Student: What surface of the target does this antibody Fv cover? The target is a peptidoglycan binding-like domain-containing protein from Calditerricola satsumensis, possibly just one domain of it.

Target sequence: MVIDGPLFGYAGVEYRKLVRGDRGSLVVLVQNRLRAAGYYKGSCHGVFDGATEYAVKRFQRAWGLPVTGLIGWQDYVALGLIE

Starting Fv: VH: EVQLVESGGGLVQPGRSLRLSCAASGFTFSSYDMHWVRQVPGKGLEWVSGINKLGSLTGYVKSVKGRFTISRDNAKNSLYLQMNSLRAEDTALYYCVKLNHDDDDGNYFDSWGQGTLVTVSS VL: DIQMTQSPSTLSASVGDRVTITCRASQSIEDFLAWYQQKPGKAPKFLIYKASKLYRGTPSRFSGSGDGTEFSLTISSLQPDDFATYYCLENYQMPRTFGQGTKVEIK

The predicted pose of the binder on its target:
Amino acid sequence: MVIDGPLFGYAGVEYRKLVRGDRGSLVVLVQNRLRAAGYYKGSCHGVFDGATEYAVKRFQRAWGLPVTGLIGWQDYVALGLIE
Amino acid sequence: EVQLVESGGGLVQPGRSLRLSCAASGFTFSSYDMHWVRQVPGKGLEWVSGINKLGSLTGYVKSVKGRFTISRDNAKNSLYLQMNSLRAEDTALYYCVKLNHDDDDGNYFDSWGQGTLVTVSS
Amino acid sequence: DIQMTQSPSTLSASVGDRVTITCRASQSIEDFLAWYQQKPGKAPKFLIYKASKLYRGTPSRFSGSGDGTEFSLTISSLQPDDFATYYCLENYQMPRTFGQGTKVEIK
Repeated sequence: MVIDGPLFGYAGVEYRKLVRGDRGSLVVLVQNRLRAAGYYKGSCHGVFDGATEYAVKRFQRAWGLPVTGLIGWQDYVALGLIE
Repeated sequence: EVQLVESGGGLVQPGRSLRLSCAASGFTFSSYDMHWVRQVPGKGLEWVSGINKLGSLTGYVKSVKGRFTISRDNAKNSLYLQMNSLRAEDTALYYCVKLNHDDDDGNYFDSWGQGTLVTVSS
Repeated sequence: DIQMTQSPSTLSASVGDRVTITCRASQSIEDFLAWYQQKPGKAPKFLIYKASKLYRGTPSRFSGSGDGTEFSLTISSLQPDDFATYYCLENYQMPRTFGQGTKVEIK
């Protein structure tokens, strides 16, 4: 179940699952949050590349999340992008 | 220079509660993840709990999960550990530790307080 | 959980000796390993990160090596200040786990 409720209007962002190869503004937001948390060192270019996937796995391992390398709703909550 | 000063330890009976505090100075507290590590006197080290810089993520070692709650107040530069339902095996020196995110790809405990002693005994 | 096993548990040595402490992980932790030194009554002191990189202020007689599951800390010429207990720590995943420690004591 995707929890996109207040996300539907208040943040101006529609959240979806992100995987390697995805592009766009959601990827930029995730890259910025991973960089601020110390897991991502590249530019926030909006391409979910290998470096982004590695950073996601690092973040997930560090906090006991499922180590999938992709961004689901648990990961969005953990990054402080949704509530 | 980084300073971490723990307080709130003491002697308590099993089943009781304590709240540990750690006053931080010498760095931008809100920029760093914080952790608690404990050590039984004369024994090794055990990671207990961690909290990310935003306070949105926490982690616990299995033996304390559900009994201990880590929290932080970034406005007060303070880290806390609420310890409920204390057991004899929780007896230890509790260290407040700072995680370094700045060097290479690793995250490492680079600064430790001097610890506050918790004794749980009948 | 990852188990970290140090050996030896206790090591007796003289000033000037070359000493090596080993740490084994129960699964690969890549190079996400740190070494700490602890003297009685003091908090642990950070020595080495990323398996082999010296933290600032760590004397150059300390060196670390390893990758995957096998790691070592070497003190090339033991000094009086180096008699202490040494711990490895994996920072690869939660929960983070320490080795049980190696006490280096005077022979």

Tutor: It covers a patch of helices and loops that takes in Ala36 to Lys41, a stretch bearing Tyr54, Arg58, Arg61 and Trp63, and Val77 to Gly80. Binder residues carry H: or L: for the heavy or light chain, and target residues have no prefix. Numbering is sequential along each chain. All structures and binding effects here are computed and would need confirming by experiment.

Student: Does H:N107H raise, lower or preserve binding relative to the starting design?

Tutor: It is predicted to raise it. In CDR-H3, H:Asn107 only grazes Gly38, Tyr39 and Arg58. Histidine forms a hydrogen bond to the Gly38 backbone and rests against Tyr39. A ring that offers both a flat face and polar nitrogens plausibly suits this loop. The variant becomes the baseline, the best design so far, on which the next edit is made.

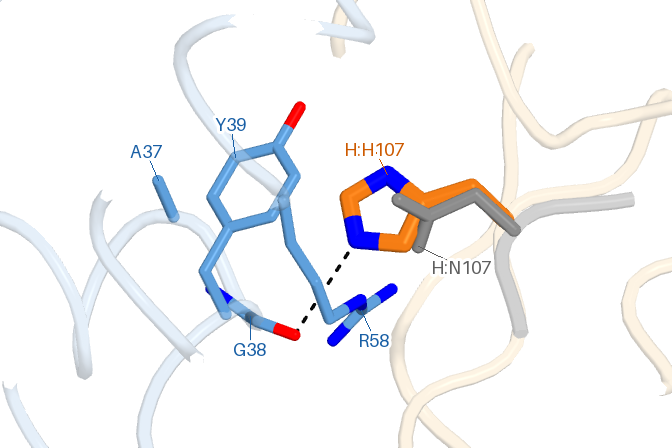
H:N107H with the old side chain in gray, the new one in orange, and target residues Ala37, Gly38, Tyr39 and Arg58 in blue. These views use one predicted model apiece and draw its polar contacts as dashes; the text follows the consensus of the predictions, so the two can differ.

Student: Would swapping the baseline for the H:D33G variant improve our hit?

Tutor: No, it is a large predicted setback. H:Asp33, in CDR-H1, has only marginal contact with Trp63, yet with glycine there the Fv cannot be placed reliably on the target. That faint contact does not explain the loss; perhaps the aspartate supports the binder's own loops. It stays.

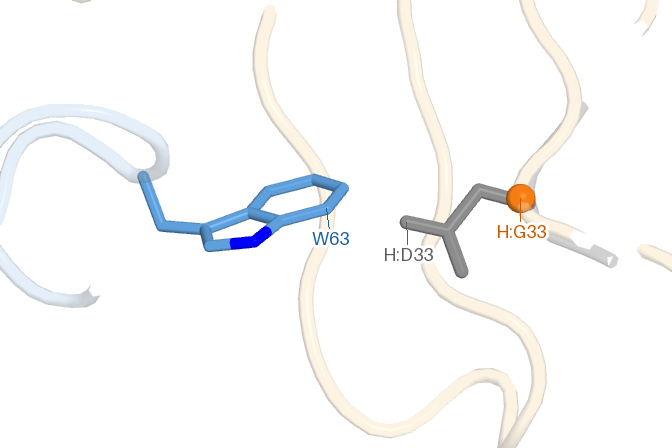
H:D33G beside the target's Trp63.

Student: Does H:T58W leave binding unchanged?

Tutor: No, predicted binding goes down. At this CDR-H2 position, tryptophan makes no more of its brush with Trp63 than threonine does. Elsewhere H:His101 gains contact with Ala37 and Gly38, so the contacts give no clear cause. The bulky ring may be awkward to accommodate, and the baseline keeps threonine.

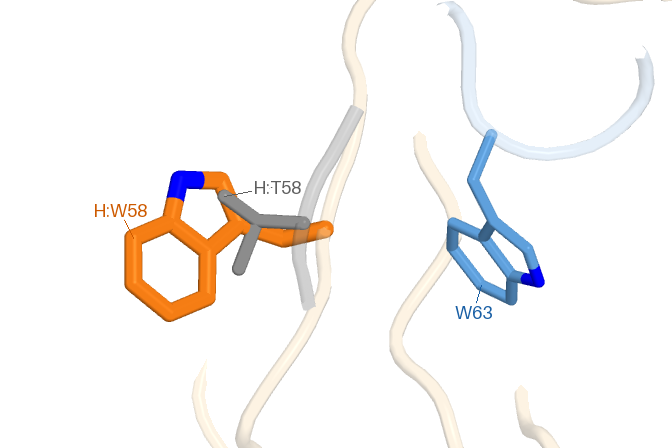
H:T58W shown with the target's Trp63.

Student: Which way does H:D105G move binding, if at all?

Tutor: Upward, by the prediction. H:Asp105 in CDR-H3 lies against Lys41 and forms a salt bridge with it. Glycine gives that up but keeps the backbone hydrogen bond to Arg58. Meanwhile H:His101 gains a hydrogen bond to the Ala36 backbone and settles against Ala37 and Gly38, while H:Lys53 and H:His107 lose their bonds to the backbones of Ala36 and Gly38, respectively. Glycine's flexibility may let the loop seat better, and salt bridges exposed to water are often worth little. This edit joins the baseline.

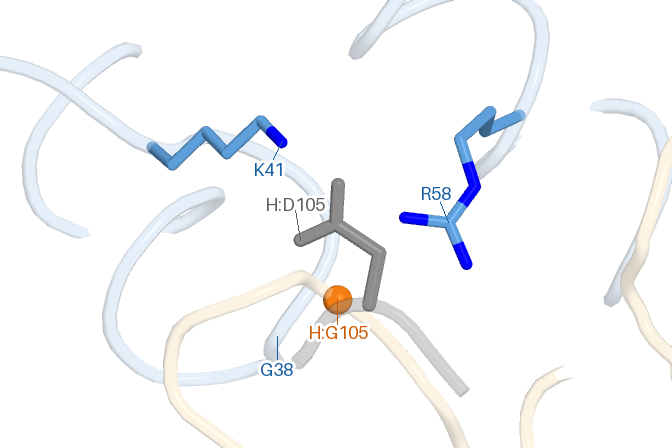
H:D105G with the target's Gly38, Lys41 and Arg58.

Student: Would the H:G59N variant be an improvement on that baseline?

Tutor: No, it is computed to be a setback. H:Gly59 in CDR-H2 sits just within reach of Trp63. Asparagine adds only a glancing contact with Gly64, and the backbone-to-backbone hydrogen bond between L:Met94 and Arg61 disappears. A side chain here may nudge the neighboring light-chain loop out of register. Glycine stays.

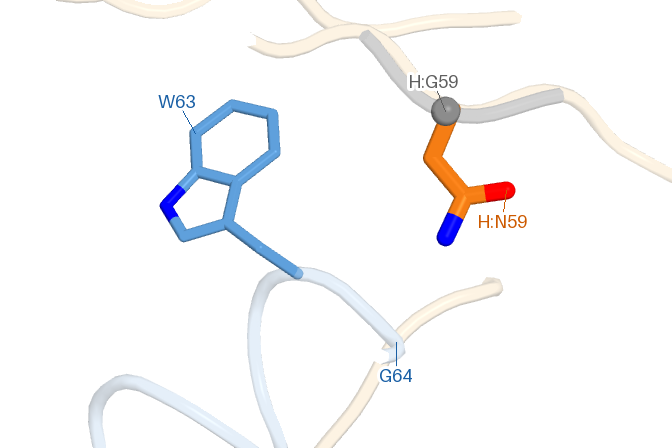
H:G59N near the target's Trp63 and Gly64.

Student: Is binding the same after H:D103N?

Tutor: Yes, about the same in the prediction. Aspartate and asparagine both merely skim Lys41 from CDR-H3, which suggests that this negative charge contributes little. The edit is not carried forward.

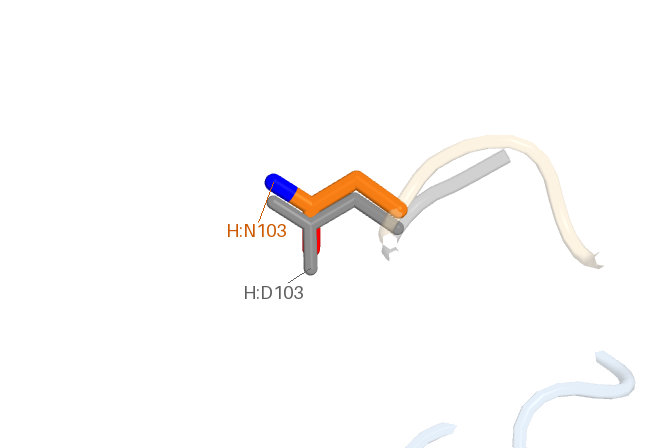
H:D103N, with no target residue close enough to be drawn.

Student: Does H:L57F strengthen, weaken or preserve binding?

Tutor: It is expected to preserve it. H:Leu57 in CDR-H2 lies on a hydrophobic patch of Phe59, Trp63 and Ala78. Phenylalanine keeps Trp63 and Ala78 but trades Phe59 for Leu65. Nearby, H:Leu54 meets Gly80 and H:Ser56 hydrogen-bonds to the Val77 backbone. These additions bring no net gain, so the baseline stands.

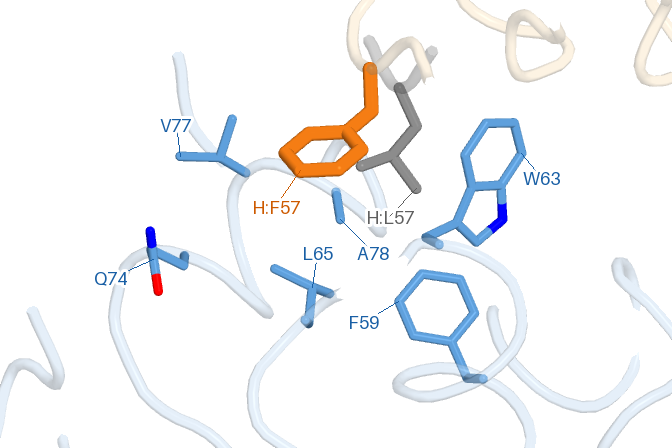
H:L57F among the target's Phe59, Trp63, Leu65, Gln74, Val77 and Ala78.

Student: Would trading the baseline for the H:L57A variant improve our hit?

Tutor: Yes, that is a predicted improvement. Alanine loses leucine's contact with Phe59 but still fits against Trp63 and Ala78. H:Ser56 now presses on Ala78 and hydrogen-bonds to the Gly80 backbone, and H:Lys53 recovers its bond to the Ala36 backbone. Since leucine and phenylalanine fare alike, a reasonable inference is that large side chains fit, but a small one lets the rest of CDR-H2 settle more favorably. H:Ala57 enters the baseline.

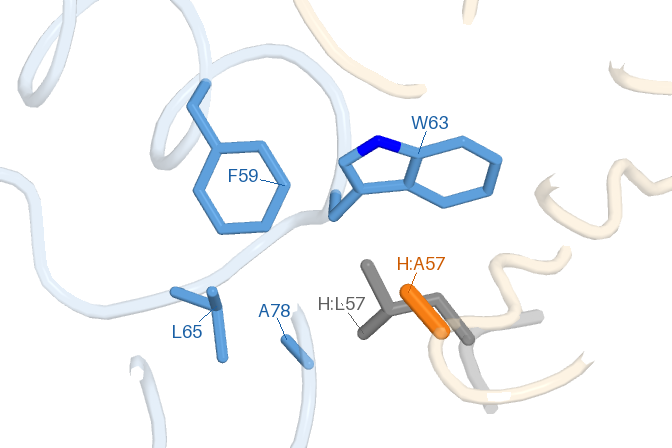
H:L57A with the target's Phe59, Trp63, Leu65 and Ala78.

Student: Does H:L54M leave binding where it is?

Tutor: Yes, modelled binding is essentially unchanged. H:Leu54 in CDR-H2 lies at the fringe of Arg33, Leu79 and Gly80. The more flexible methionine makes firmer contact with Leu79, but to no evident benefit, and leucine remains.

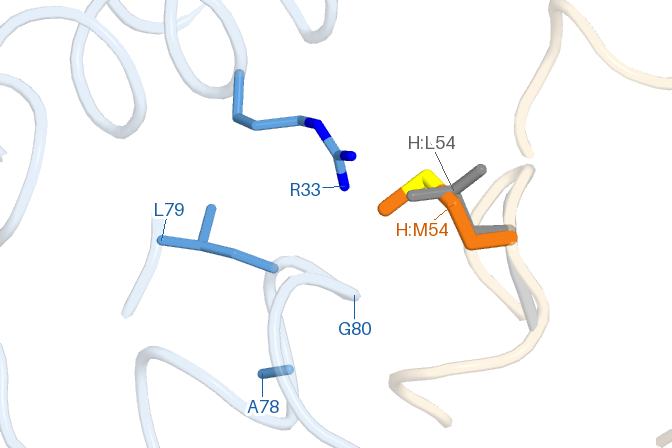
H:L54M near the target's Arg33, Ala78, Leu79 and Gly80.

Student: Is binding higher, lower or preserved with H:D104V?

Tutor: Preserved, according to the prediction. This CDR-H3 residue hardly reaches Lys41 as either aspartate or valine. Tolerating a change from acidic to hydrophobic suggests that the side chain has little role at the interface. The baseline keeps aspartate.

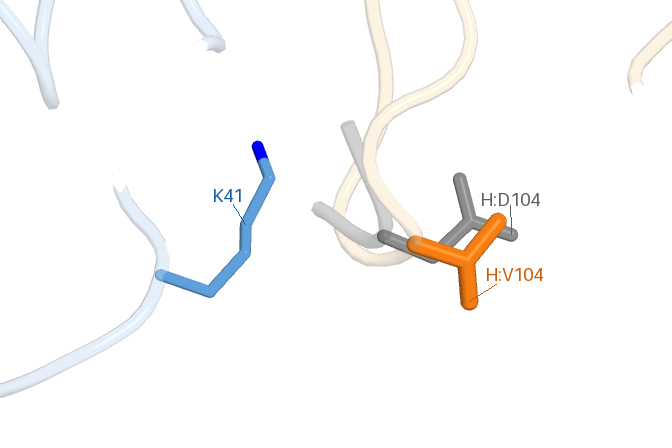
H:D104V beside the target's Lys41.

Student: Would we do better with the L:Y92F variant?

Tutor: No, it is predicted to be a lateral change. In CDR-L3, either ring lies against Arg61. L:Tyr92 hydrogen-bonds to that arginine in the starting design but not in the current baseline, so removing the hydroxyl probably sacrifices little. Tyrosine is retained.

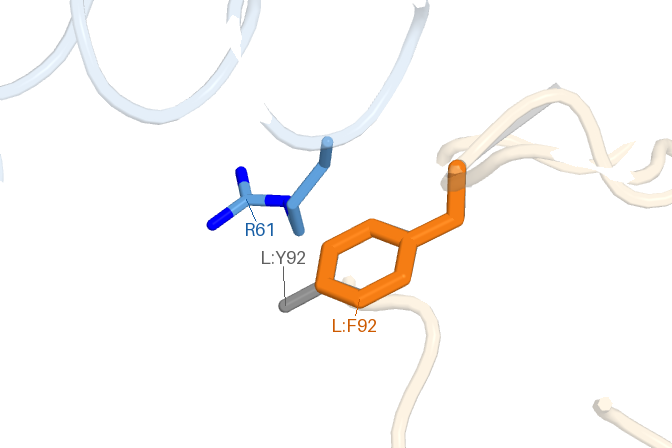
L:Y92F with the target's Arg61.

Student: Does binding hold steady with L:M94L?

Tutor: Yes, computed binding is about level. Both residues touch Gly64 and make the backbone-to-backbone hydrogen bond from CDR-L3 to Arg61, and leucine also reaches Trp63. A main-chain bond can survive a change of side chain, which may explain the tolerance. Methionine stays.

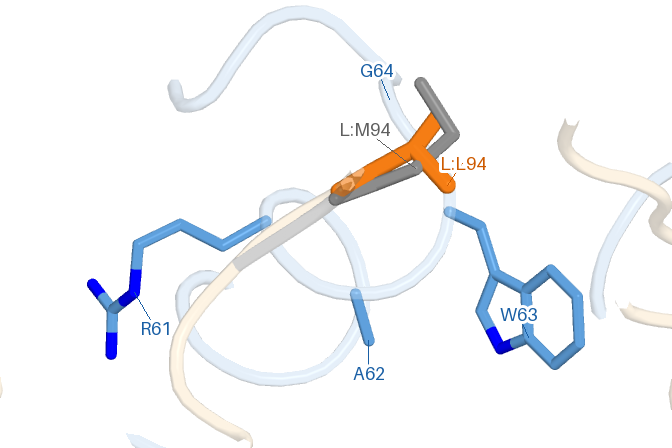
L:M94L alongside the target's Arg61, Ala62, Trp63 and Gly64.

Student: Does L:F32W raise, lower or maintain binding?

Tutor: It maintains it in the prediction. L:Phe32 in CDR-L1 leans on Arg58. Tryptophan does too, and its ring nitrogen allows a hydrogen bond to Tyr54. Elsewhere H:His107 gains a bond to the Gly38 backbone, but loses its packing on that residue and its bond to Arg58. The changes may offset one another, and the edit is not adopted.

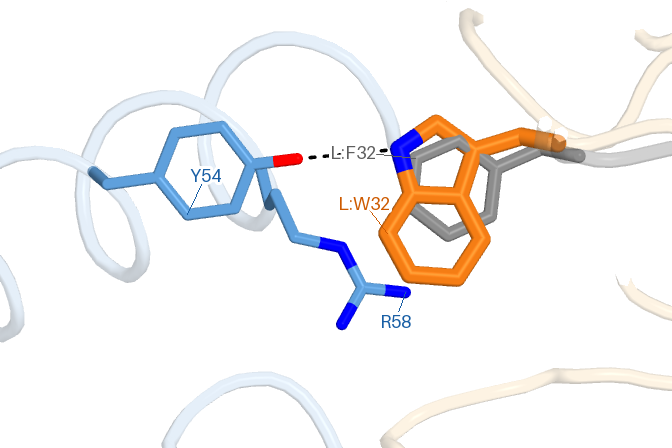
L:F32W with the target's Tyr54 and Arg58.

Student: Would replacing the baseline with the H:D33L variant help?

Tutor: No, the predicted setback is severe. Aspartate's slight contact with Trp63 gives way to a complex too uncertain to interpret. Leucine is close to aspartate in size, yet fares badly just as glycine does, so filling the space seems insufficient. The carboxylate may help organize the binding site, though the target contacts cannot show that. H:Asp33 is kept.

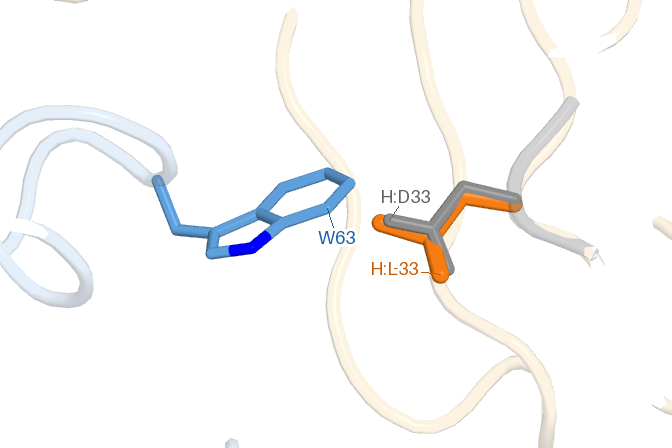
H:D33L laid onto the earlier design's pose, beside the target's Trp63.

Student: Is binding unaffected by H:G50K?

Tutor: No, it is expected to fall. H:Gly50 in CDR-H2 scarcely meets Trp63, whereas lysine lies against that ring and hydrogen-bonds to the Ala62 backbone. However, H:Ser56 loses its packing on Ala78, as does L:Met94 on Gly64. The long side chain may make its own contacts at its neighbors' expense. The baseline is unchanged.

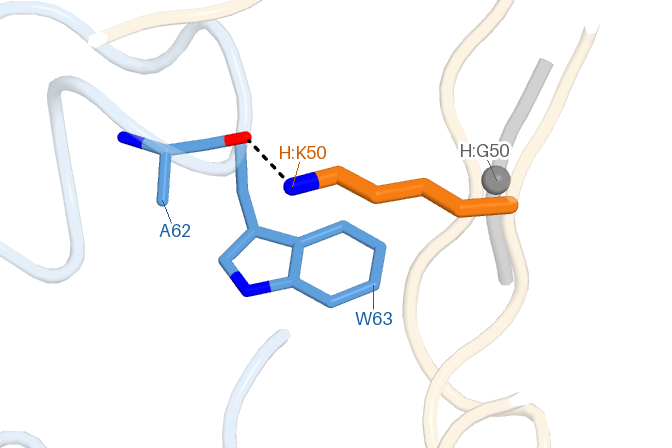
H:G50K near the target's Ala62 and Trp63.

Student: And does H:G50V raise, lower or preserve binding?

Tutor: It lowers predicted binding. Valine turns glycine's faint contact with Trp63 into close packing, and L:Met94 picks up Ala62, but H:Ser56 again stops packing on Ala78. A long charged residue and a compact hydrophobic one share that loss, which points to added bulk as the likely problem. Glycine remains.

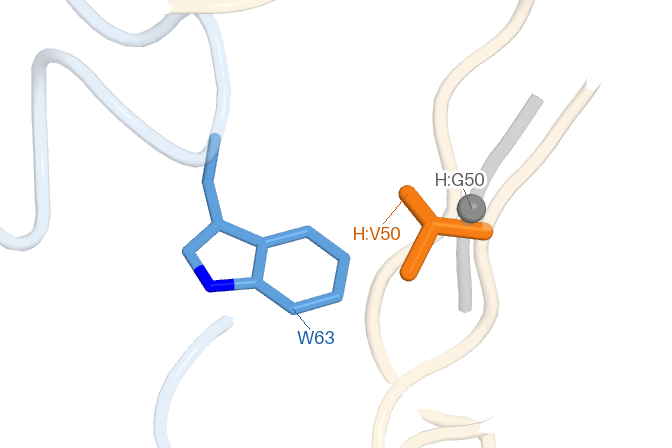
H:G50V beside the target's Trp63.

Student: Would switching to the L:F32K variant improve our hit?

Tutor: No, it is a sideways move in the prediction. Lysine gains a hydrogen bond to Tyr54, but replaces phenylalanine's packing on Arg58 with a positive charge close to that arginine. The new bond may roughly balance the repulsion and lost packing. Phenylalanine stays.

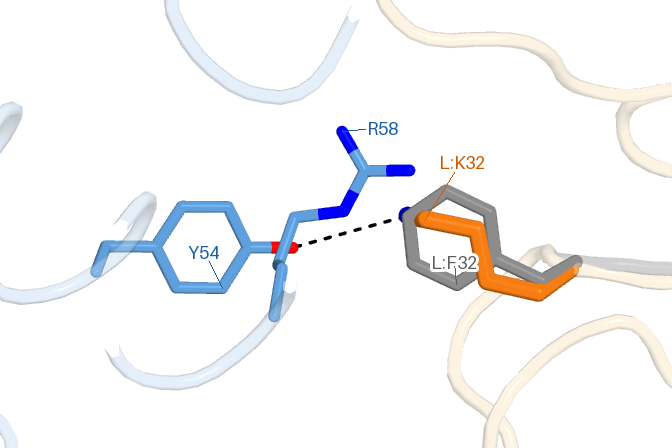
L:F32K with the target's Tyr54 and Arg58.

Student: Which design comes out best overall?

Tutor: The one carrying H:N107H, H:D105G and H:L57A. It is predicted to bind far better than the starting Fv, and its interface is modelled with confidence.

Its sequence: VH: EVQLVESGGGLVQPGRSLRLSCAASGFTFSSYDMHWVRQVPGKGLEWVSGINKLGSATGYVKSVKGRFTISRDNAKNSLYLQMNSLRAEDTALYYCVKLNHDDDGGHYFDSWGQGTLVTVSS VL: DIQMTQSPSTLSASVGDRVTITCRASQSIEDFLAWYQQKPGKAPKFLIYKASKLYRGTPSRFSGSGDGTEFSLTISSLQPDDFATYYCLENYQMPRTFGQGTKVEIK

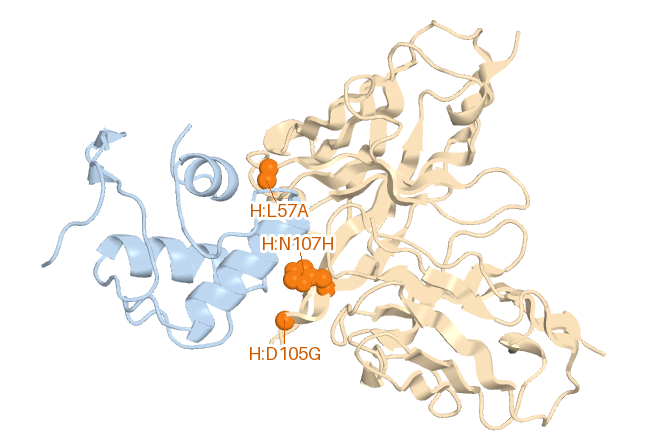
The whole final complex, with the target in pale blue, the binder in pale orange and the side chains that differ from the start as orange spheres.

Student: So what does this target want from a binder?

Tutor: The predictions favor heavy-chain loops that reach the target's backbone. In CDR-H3, H:His101 and H:His107 supply polar rings that pack and hydrogen-bond along Ala36 to Tyr39, and a flexible H:Gly105 is preferred to an aspartate paired with Lys41. In CDR-H2, H:Asn52 and a small H:Ala57 cover Trp63 and Ala78, while polar H:Lys53 and H:Ser56 bond to the backbone at Ala36, Ala78 and Gly80.

The light chain covers the tyrosine and arginines: L:Glu30 meets Tyr54, L:Phe32 meets Arg58, and L:Tyr92, L:Gln93 and the backbone of L:Met94 hold Arg61. Similar aromatic or hydrophobic side chains are tolerated at L:Phe32, L:Tyr92 and L:Met94, as is lysine at L:Phe32, without predicted gain.

Above all, the predictions argue against replacing H:Asp33, however little it touches the target. They also disfavor added bulk at H:Gly50, H:Thr58 and H:Gly59 around Trp63, where a new contact can come with losses elsewhere in the interface.